Engineer: The target is nitrate reductase from Hyphomicrobiales, with this sequence: MSGFFNPFAPKARGAGDSSTRIKHWVRKYLPLPDDVVVSVNQISCREAGCPDIETVIGIFRPGEPVQKLRLFRPITDVTEGDVEEASRSALIRRPADPQ

The starting minibinder is: GNGFRFRMDFEESVLRRMRNGEISEADVRQIRRFLKRSVREARREYRAIVRRALREDGSPEALAIARAILAQDTDAAVRRIHRGIDRFFRRLLQ

In silico complex, binder last:
């Protein structure tokens, strides 16, 4: 069962709601027009010694490079404070800063 | 085995917009590329963490674990996940 990929499987009750909340929080702390897609994804590794579960948020502004936010916890554990901090850190970066 | 896992948690509204053409083909390609890159970066970071632990904790147990992890064919795992991502989008957009 490890490595099985099924994006259409029924979502756990908390996971679907959590993803919606994360998108809402991202839009609250970043000025995003309605046509911007926010992708919420989870990456995990079940090997011994692997990093814990990671939530990766993609922000897709039409015609621009993707903006990435990373949170080192599962989607269901992400808090509003986590998203606020990550979003504000992204806003601090200046256009002339090579990041 | 290959315990490396990737889960996409797309909201139904996003899936509907992609299927209905409400998200451009160019933007969908960006999303696909981002997902694939995220998997590769996670593997790279995982291996970097293991190497750092080796430098900072030289216990025989840590060395054995790190050596076993670094010997695993995580390239095969990434390729499998990438094929899954491609299959997902092909089916969504047909």
């Amino acid at each position: 069962m490890s490595g099985f990929f099924n994006p259409f499987a029924p979502k756990a009750r908390g996971a679907g709601d959590s993803s919606t909340r994360i998108k809402h929080w991202v839009r609250k702390y970043l000025p995003l027009p309605d046509d911007v897609v926010v992708s919420v994804n989870q990456i995990s590794c079940r090997e011994a010694g692997c990093p814990d579960i990671e939530t990766v948020i993609g922000i897709f502004r039409p015609g621009e490079p993707v903006q990435k936010l990373r949170l080192f916890r599962p989607i269901t554990d992400v808090t509003e404070g986590d998203v606020e901090e990550a979003s504000r850190s992204a806003l601090i970066r200046r256009p002339a800063d090579p990041q | 085995g290959n315990g490396f896992r990737f889960r996409m948690d797309f909201e139904e509204s996003v899936l509907r917009r992609m299927r209905n053409g409400e998200i451009s083909e160019a933007d969908v390609r960006q999303i696909r590329r981002f997902l694939k890159r995220s998997v590769r970066e996670a593997r790279r970071e995982y291996r970097a963490i293991v190497r750092r632990a080796l430098r900072e904790d030289g216990s025989p147990e840590a060395l054995a674990i790190a050596r076993a992890i670094l010997a695993q064919d995580t390239d095969a795992a990434v390729r499998r996940i990438h094929r899954g991502i491609d299959r997902f989008f092909r089916r969504l957009l047909q």

Analyst: All structures and binding effects here are computed predictions, not experimental measurements.

Engineer: The first variant changes binder R to H at position 5, F to K at 6 and Q to A at 72. On the strand, R5 pairs with the target's S44 backbone and F6 rests on target N41 and I43; loop residue Q72 grazes target E47. Should these changes go into affinity maturation?

Analyst: No; they are predicted to undermine binding severely, so we keep the starting design. No reliable bound structure emerges. Replacing a packed ring with a charge may be costly, but the changes can't be separated.

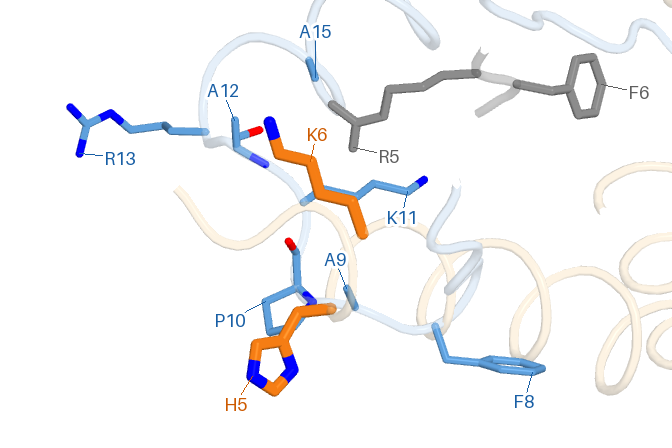
R to H at 5 and F to K at 6, overlaid on the earlier pose near target F8 and P10, with old side chains gray, new ones orange and target residues blue. Each close-up shows one of several predicted models, with close polar atoms joined by dashes; the text counts only contacts that most of the models share.

Engineer: Next are M to V at position 8, R to V at 17 and I to W at 31. M8 contacts target F5 and P7, R17 skims target D34, D35 and V37, and I31 sits against target V37 and F60. Does affinity go up or down?

Analyst: Far down, in the prediction, and the binder can't be placed with confidence. Tryptophan may be too bulky for that hydrophobic patch, though the other changes could contribute.

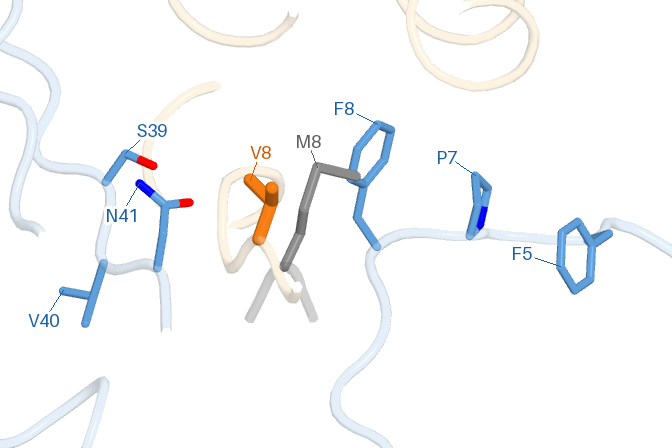
M to V at 8, near target F5 and P7.

Engineer: Take D to E at position 9, R to S at 37 and F to E at 88. D9 touches target S19, R37 brushes target V66, and F88 lies on target F5 and P7. Does this improve or worsen binding?

Analyst: It worsens predicted binding and leaves the pose uncertain. One possible cause is that glutamate suits those nonpolar target residues less than phenylalanine does.

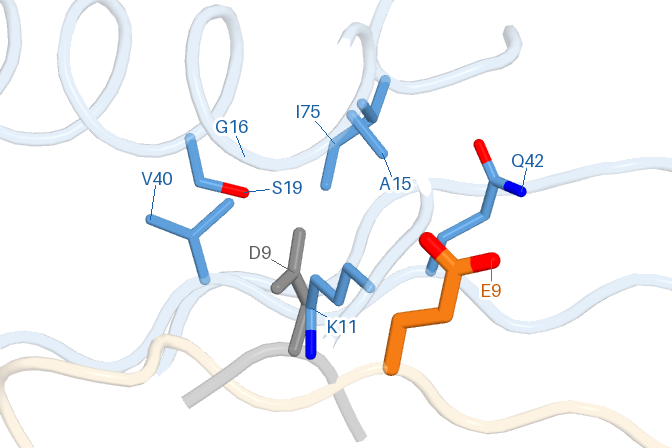
D to E at 9, near target S19 and V40.

Engineer: Binder Y46, on the second helix, covers target loop residues C45, C50 and P51. How does Y to M at position 46 affect the favorability of binding?

Analyst: It is essentially unaffected in the model, so the change isn't kept. Methionine meets target I53 instead, while binder V50, I65 and I69 pick up target P51, G49 and C50, respectively. That repacking may offset losing the ring.

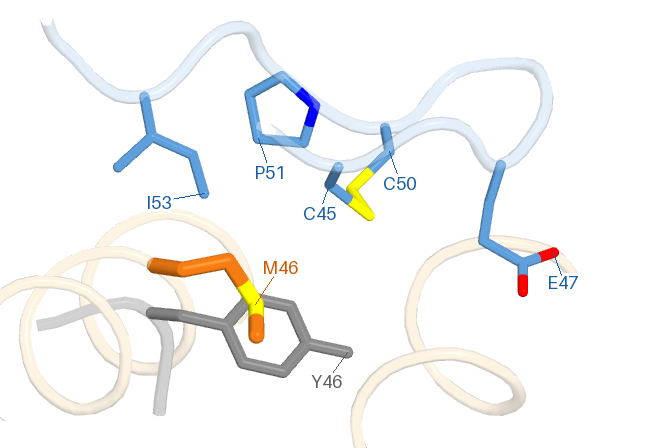
Y to M at 46, near target C50, P51 and I53.

Engineer: Now R to H at position 5, F to W at 34 and L to R at 35. R5 lies along target S44 and R46, F34 nestles among target V56, G58, F60, V66 and K68, and L35 just reaches target S39 and N41. Is binding preserved?

Analyst: No, predicted binding is greatly reduced, with no dependable pose. A larger ring could crowd the patch, or arginine could disturb the helix's packing; neither is isolated here.

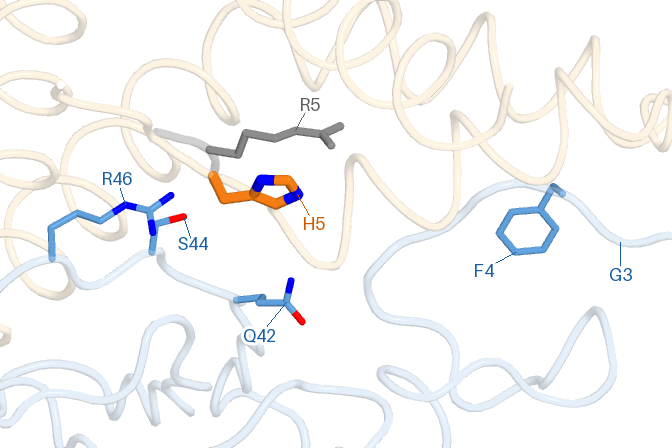
R to H at 5, near target S44 and R46.

Engineer: Consider L to V at position 35, E to I at 45 and I to N at 69. L35 makes little contact, E45 forms a salt bridge with target R70 close to target E54, and I69 touches target G49. Is binding gained or reduced?

Analyst: Sharply reduced, by prediction. The new contacts can't be trusted, but isoleucine cannot form that salt bridge, and asparagine removes a hydrophobic side chain. Either might matter.

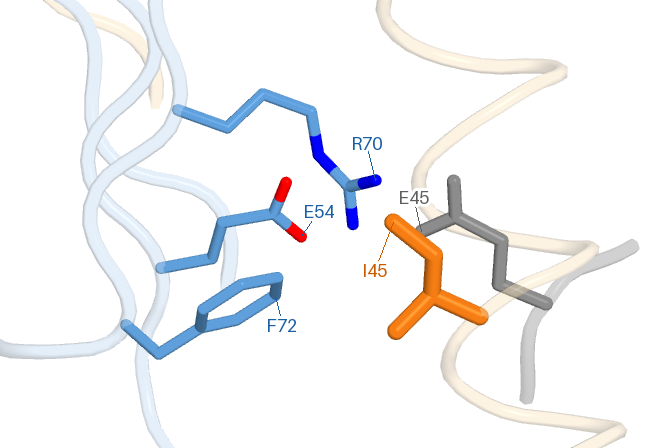
E to I at 45, overlaid on the earlier pose near target E54 and R70.

Engineer: Another variant has N to Y at position 2, R to S at 5 and F to K at 34. N2 grazes target E47, R5 leans on target R46, and F34 fills the patch around target F60. Should these go into affinity maturation?

Analyst: No; they are expected to weaken binding greatly, and no convincing complex forms. I suspect the lysine, which would put a positive charge on a hydrophobic surface beside target K68, but it isn't the only change.

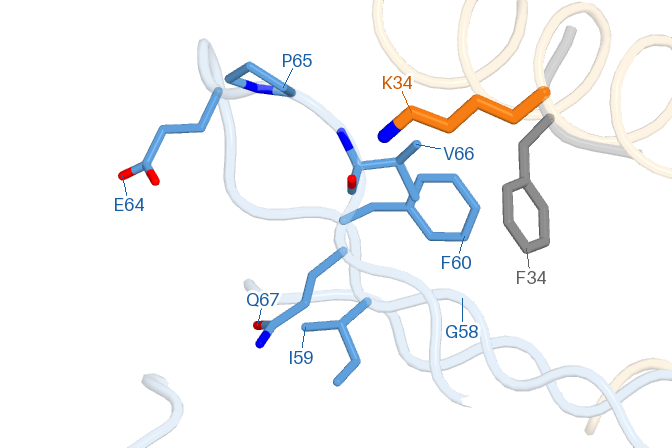
F to K at 34, overlaid on the earlier pose near target F60 and V66.

Engineer: Binder R5 pairs with target S44 and sits near the like charge of target R46. In your opinion, does R to L at position 5 alone push affinity up or down?

Analyst: Neither direction, the prediction suggests, so the start remains the best design so far. Leucine keeps the backbone bond and the packing against target R46, while binder F88 loses target F5. The backbone probably matters more than the charge here.

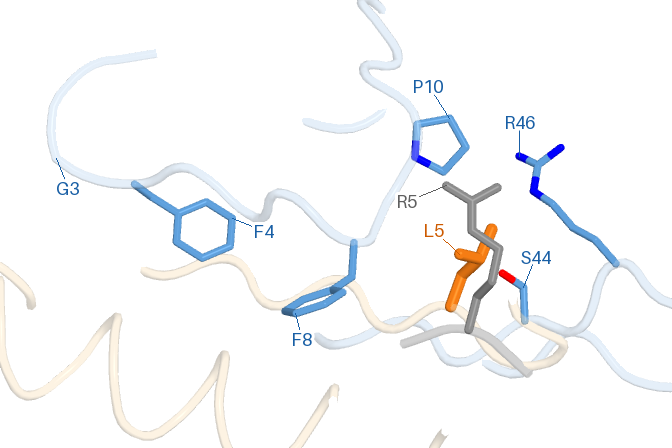
R to L at 5, near target S44 and R46.

Engineer: Next come D to S at position 9, Y to M at 46 and I to K at 49. D9 touches target S19, Y46 covers target C45, C50 and P51, and I49 also meets that proline. Do they improve or worsen binding?

Analyst: They greatly improve predicted binding, and all three carry forward in the best design so far. S9 hydrogen-bonds to target K23 and pairs backbones with target V40. M46 rests on target C50, and K49 forms a salt bridge with target D52. Binder I65 also gains target G49, while F88 loses target F5. Since methionine alone was neutral, the new polar contacts are the likelier cause, though I can't divide the credit.

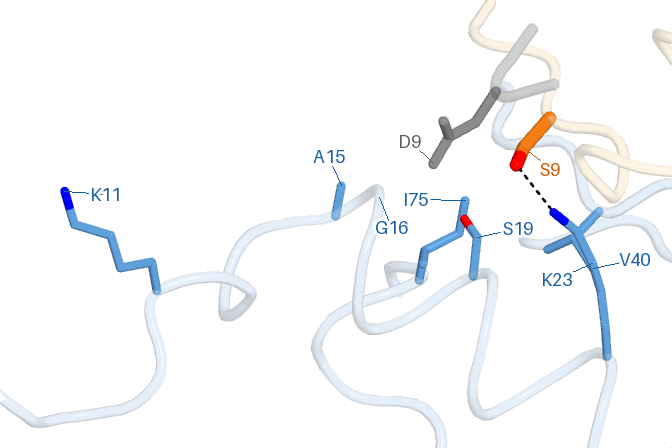
D to S at 9, near target S19, K23 and V40.

Engineer: In that design, binder loop residue E11 lies against target K23 and makes a salt bridge with target R27. How does E to W at position 11 affect the favorability of binding?

Analyst: It drops steeply in the model, and the pose becomes unreliable. A bulky, neutral ring probably fits poorly where an acid complemented two basic residues.

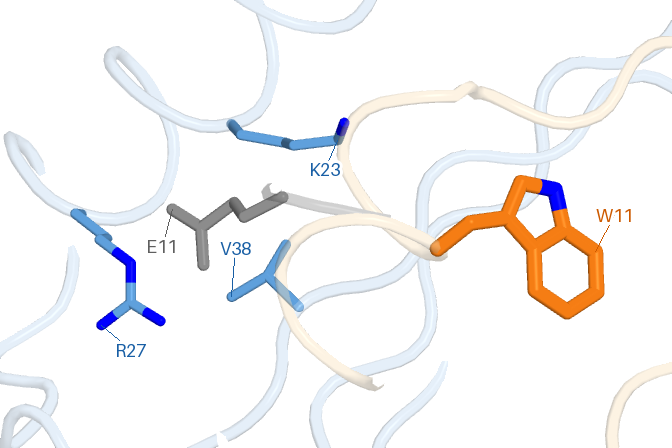
E to W at 11, overlaid on the earlier pose near target K23 and R27.

Engineer: Binder F10 ends the strand, resting on target V37 and S39. Is binding preserved with F to L at position 10?

Analyst: No, it is predicted to be much weaker. Leucine keeps target S39 and makes a backbone hydrogen bond to target K23, but loses target V37. Binder F34 and Q72 also lose target V56 and E47, respectively. The ring's reach may help seat the wider interface.

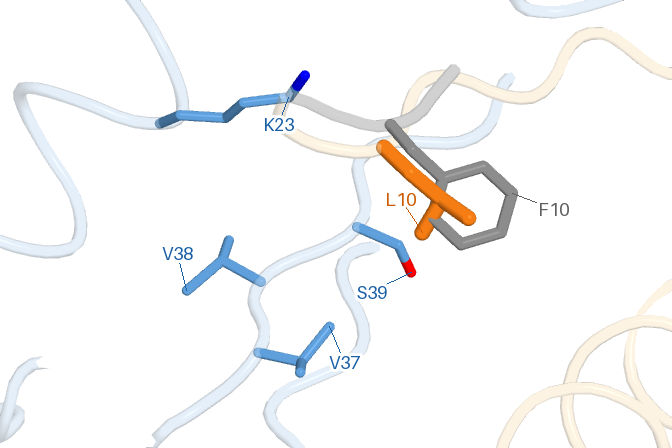
F to L at 10, near target V37 and S39.

Engineer: Binder I65, on the third helix, touches target G49. Is binding gained or reduced with I to M at position 65?

Analyst: Neither; computed binding is about the same, and isoleucine stays. Methionine touches the same glycine, which has no side chain and probably demands little of its partner's shape.

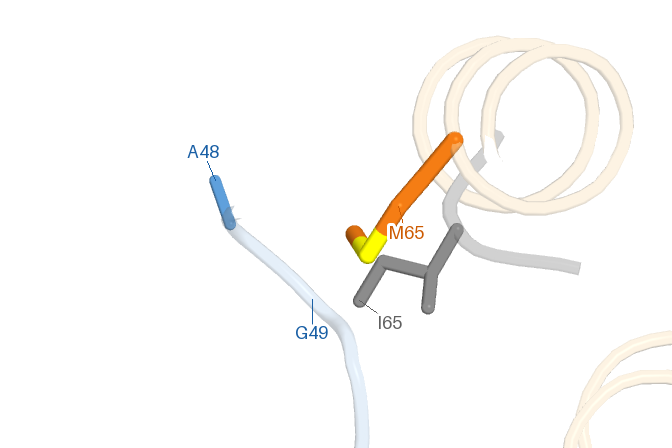
I to M at 65, near target A48 and G49.

Engineer: Binder S9 bonds to target K23 and pairs backbones with target V40. Should S to T at position 9 go into affinity maturation?

Analyst: No; it is predicted to undermine binding. Threonine packs against and hydrogen-bonds to target S19, and bonds to the target's V40 backbone. However, the backbone pairing and the bond to target K23 are gone, and binder F34 loses target V56. The extra methyl may nudge the strand out of place.

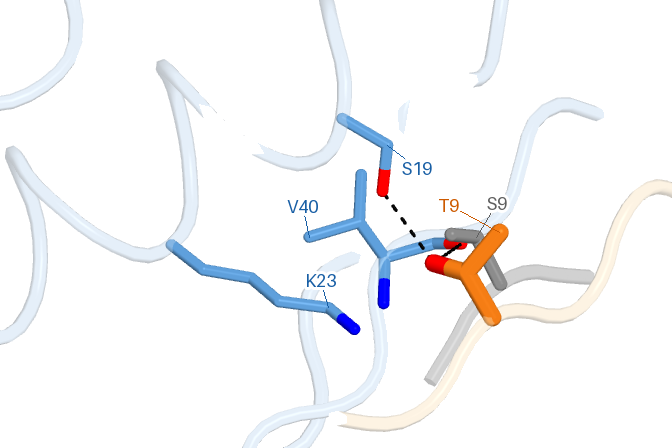
S to T at 9, near target S19, K23 and V40.

Engineer: Binder V14, on the first helix, sits against target V37. Does V to A at position 14 push affinity up or down?

Analyst: Far up, by prediction, so alanine joins the best design so far. It still touches target V37, while binder S9, D27 and Q30 gain hydrogen bonds to the target backbone at V40, G63 and V66, respectively. The smaller side chain plausibly lets the binder settle closer.

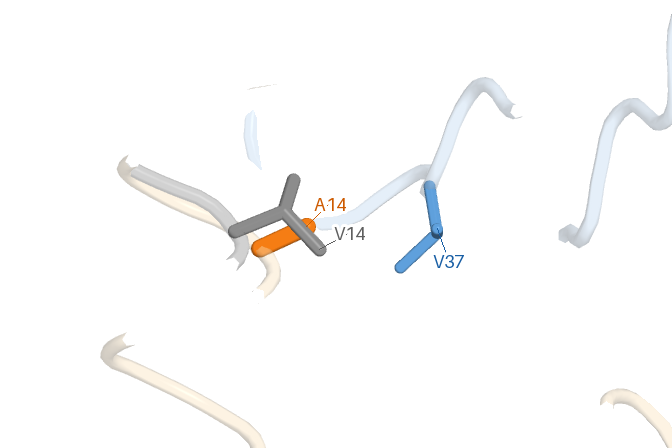
V to A at 14, beside target V37.

Engineer: Now R to N at position 7, R to Q at 17 and L to A at 35. R7 touches target A15 and pairs backbones with target Q42, R17 bonds to the target's D35 backbone, and L35 skims target S39 and N41. Does binding improve or worsen?

Analyst: Neither; the prediction looks neutral, and none is kept. N7 retains the pairing and adds bonds to target Q42 and the target's F8 backbone, while Q17 bonds to the target's D34 backbone. Binder M8 gains contacts, but S9, F10 and K49 lose some, so the effects may cancel.

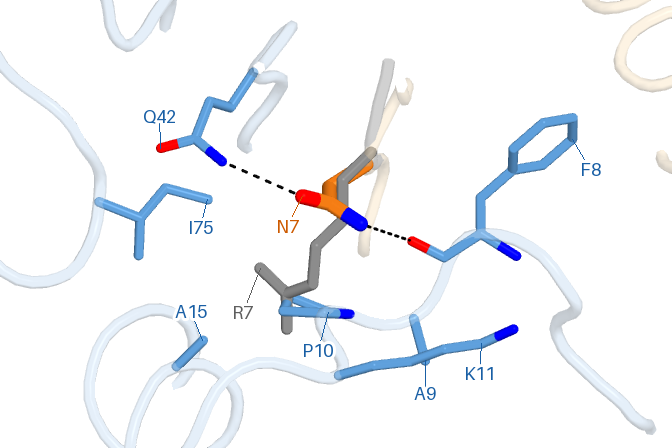
R to N at 7, near target F8, P10 and Q42.

Engineer: Binder E11 still meets target K23 and R27. How does E to T at position 11 affect the favorability of binding?

Analyst: It goes down in the model. Threonine still touches target K23, but the salt bridge to target R27 disappears, as does binder F10's backbone bond to target K23. With both a small and a large neutral replacement faring worse, the negative charge probably matters.

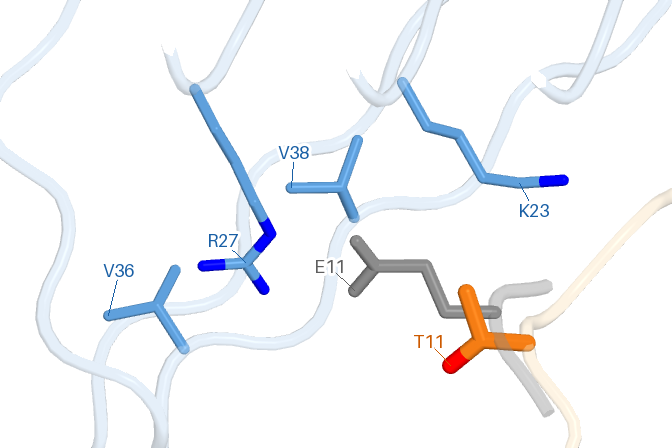
E to T at 11, near target K23 and R27.

Engineer: Take F to K at position 4, R to L at 7 and V to K at 39. F4 rests on target I43, which V39 only brushes, and R7 contacts target A15 and Q42. Is binding preserved?

Analyst: No, predicted binding falls heavily, leaving no trustworthy pose. Two new lysines near the target's hydrophobic I43 could be responsible, though the leucine may contribute.

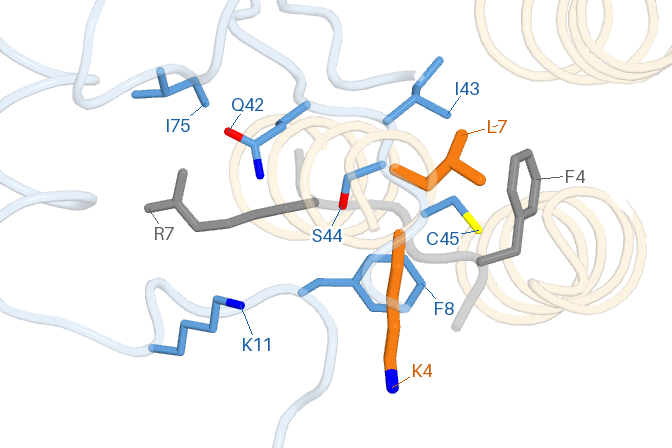
R to L at 7 and F to K at 4, overlaid on the earlier pose near target Q42 and I43.

Engineer: With binder R7 still against target A15 and Q42, is binding gained or reduced by R to Q at position 7 alone?

Analyst: Neither; modelled binding is about unchanged, so arginine stays. Glutamine packs against target F5 and Q42, and binder K49 and F88 gain target P51 and P7, respectively. The backbone pairing with target Q42 survives, and is probably this position's main contribution.

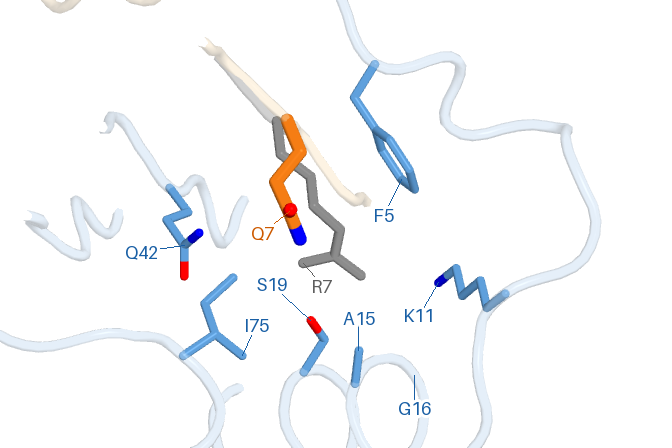
R to Q at 7, near target F5, A15 and Q42.

Engineer: Binder N2 scarcely reaches target E47. Should N to K at position 2 go into affinity maturation?

Analyst: It's optional; predicted binding seems unaffected, and it isn't carried forward. Binder M46 takes over packing against target D52 from K49. The new lysine hardly touches target E47, perhaps because this end of the chain is too loose to hold a salt bridge.

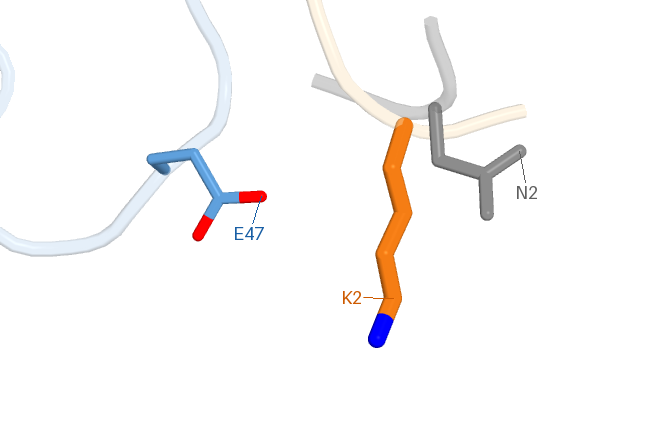
N to K at 2, near target E47.

Engineer: Which design ranks best overall?

Analyst: The one with D to S at position 9, V to A at 14, Y to M at 46 and I to K at 49. It has a confidently modelled interface and is predicted to bind far better than the start. Its sequence is: GNGFRFRMSFEESALRRMRNGEISEADVRQIRRFLKRSVREARREMRAKVRRALREDGSPEALAIARAILAQDTDAAVRRIHRGIDRFFRRLLQ

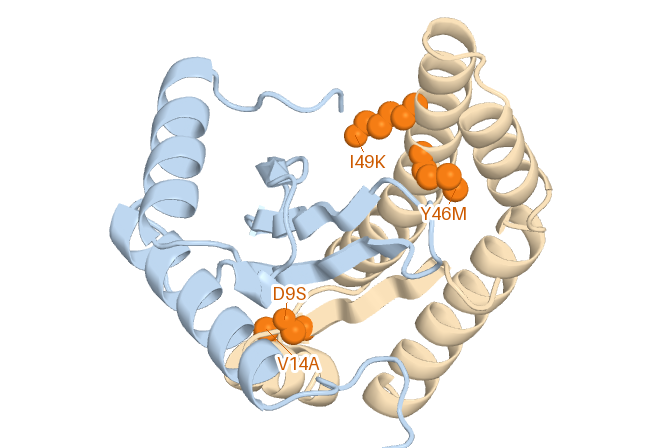
The whole final complex, with the target pale blue, the binder pale orange and side chains that differ from the start as orange spheres.

Engineer: What does this target want from a binder?

Analyst: The predictions favor a strand that pairs with the target backbone at V40, Q42, S44 and R46. Binder positions 5 and 7 tolerate some substitutions that keep this pairing. The strand's far end is more selective: serine at 9 for target K23, phenylalanine at 10 and a small alanine at 14 against target V37, and an acid at 11 for target R27.

On the binder's second helix, they favor hydrophobic I31 and F34 around target F60, with E41, E45 and K49 opposite target K68, R70 and D52. Those preferences, like binder F4 and F6 on target I43, rest on modelled contacts and, for most, combined changes, so they are less certain. The predictions argue against threonine at binder position 9, leucine at 10 and losing the charge at 11, and more tentatively against adding charge or bulk at the hydrophobic contacts.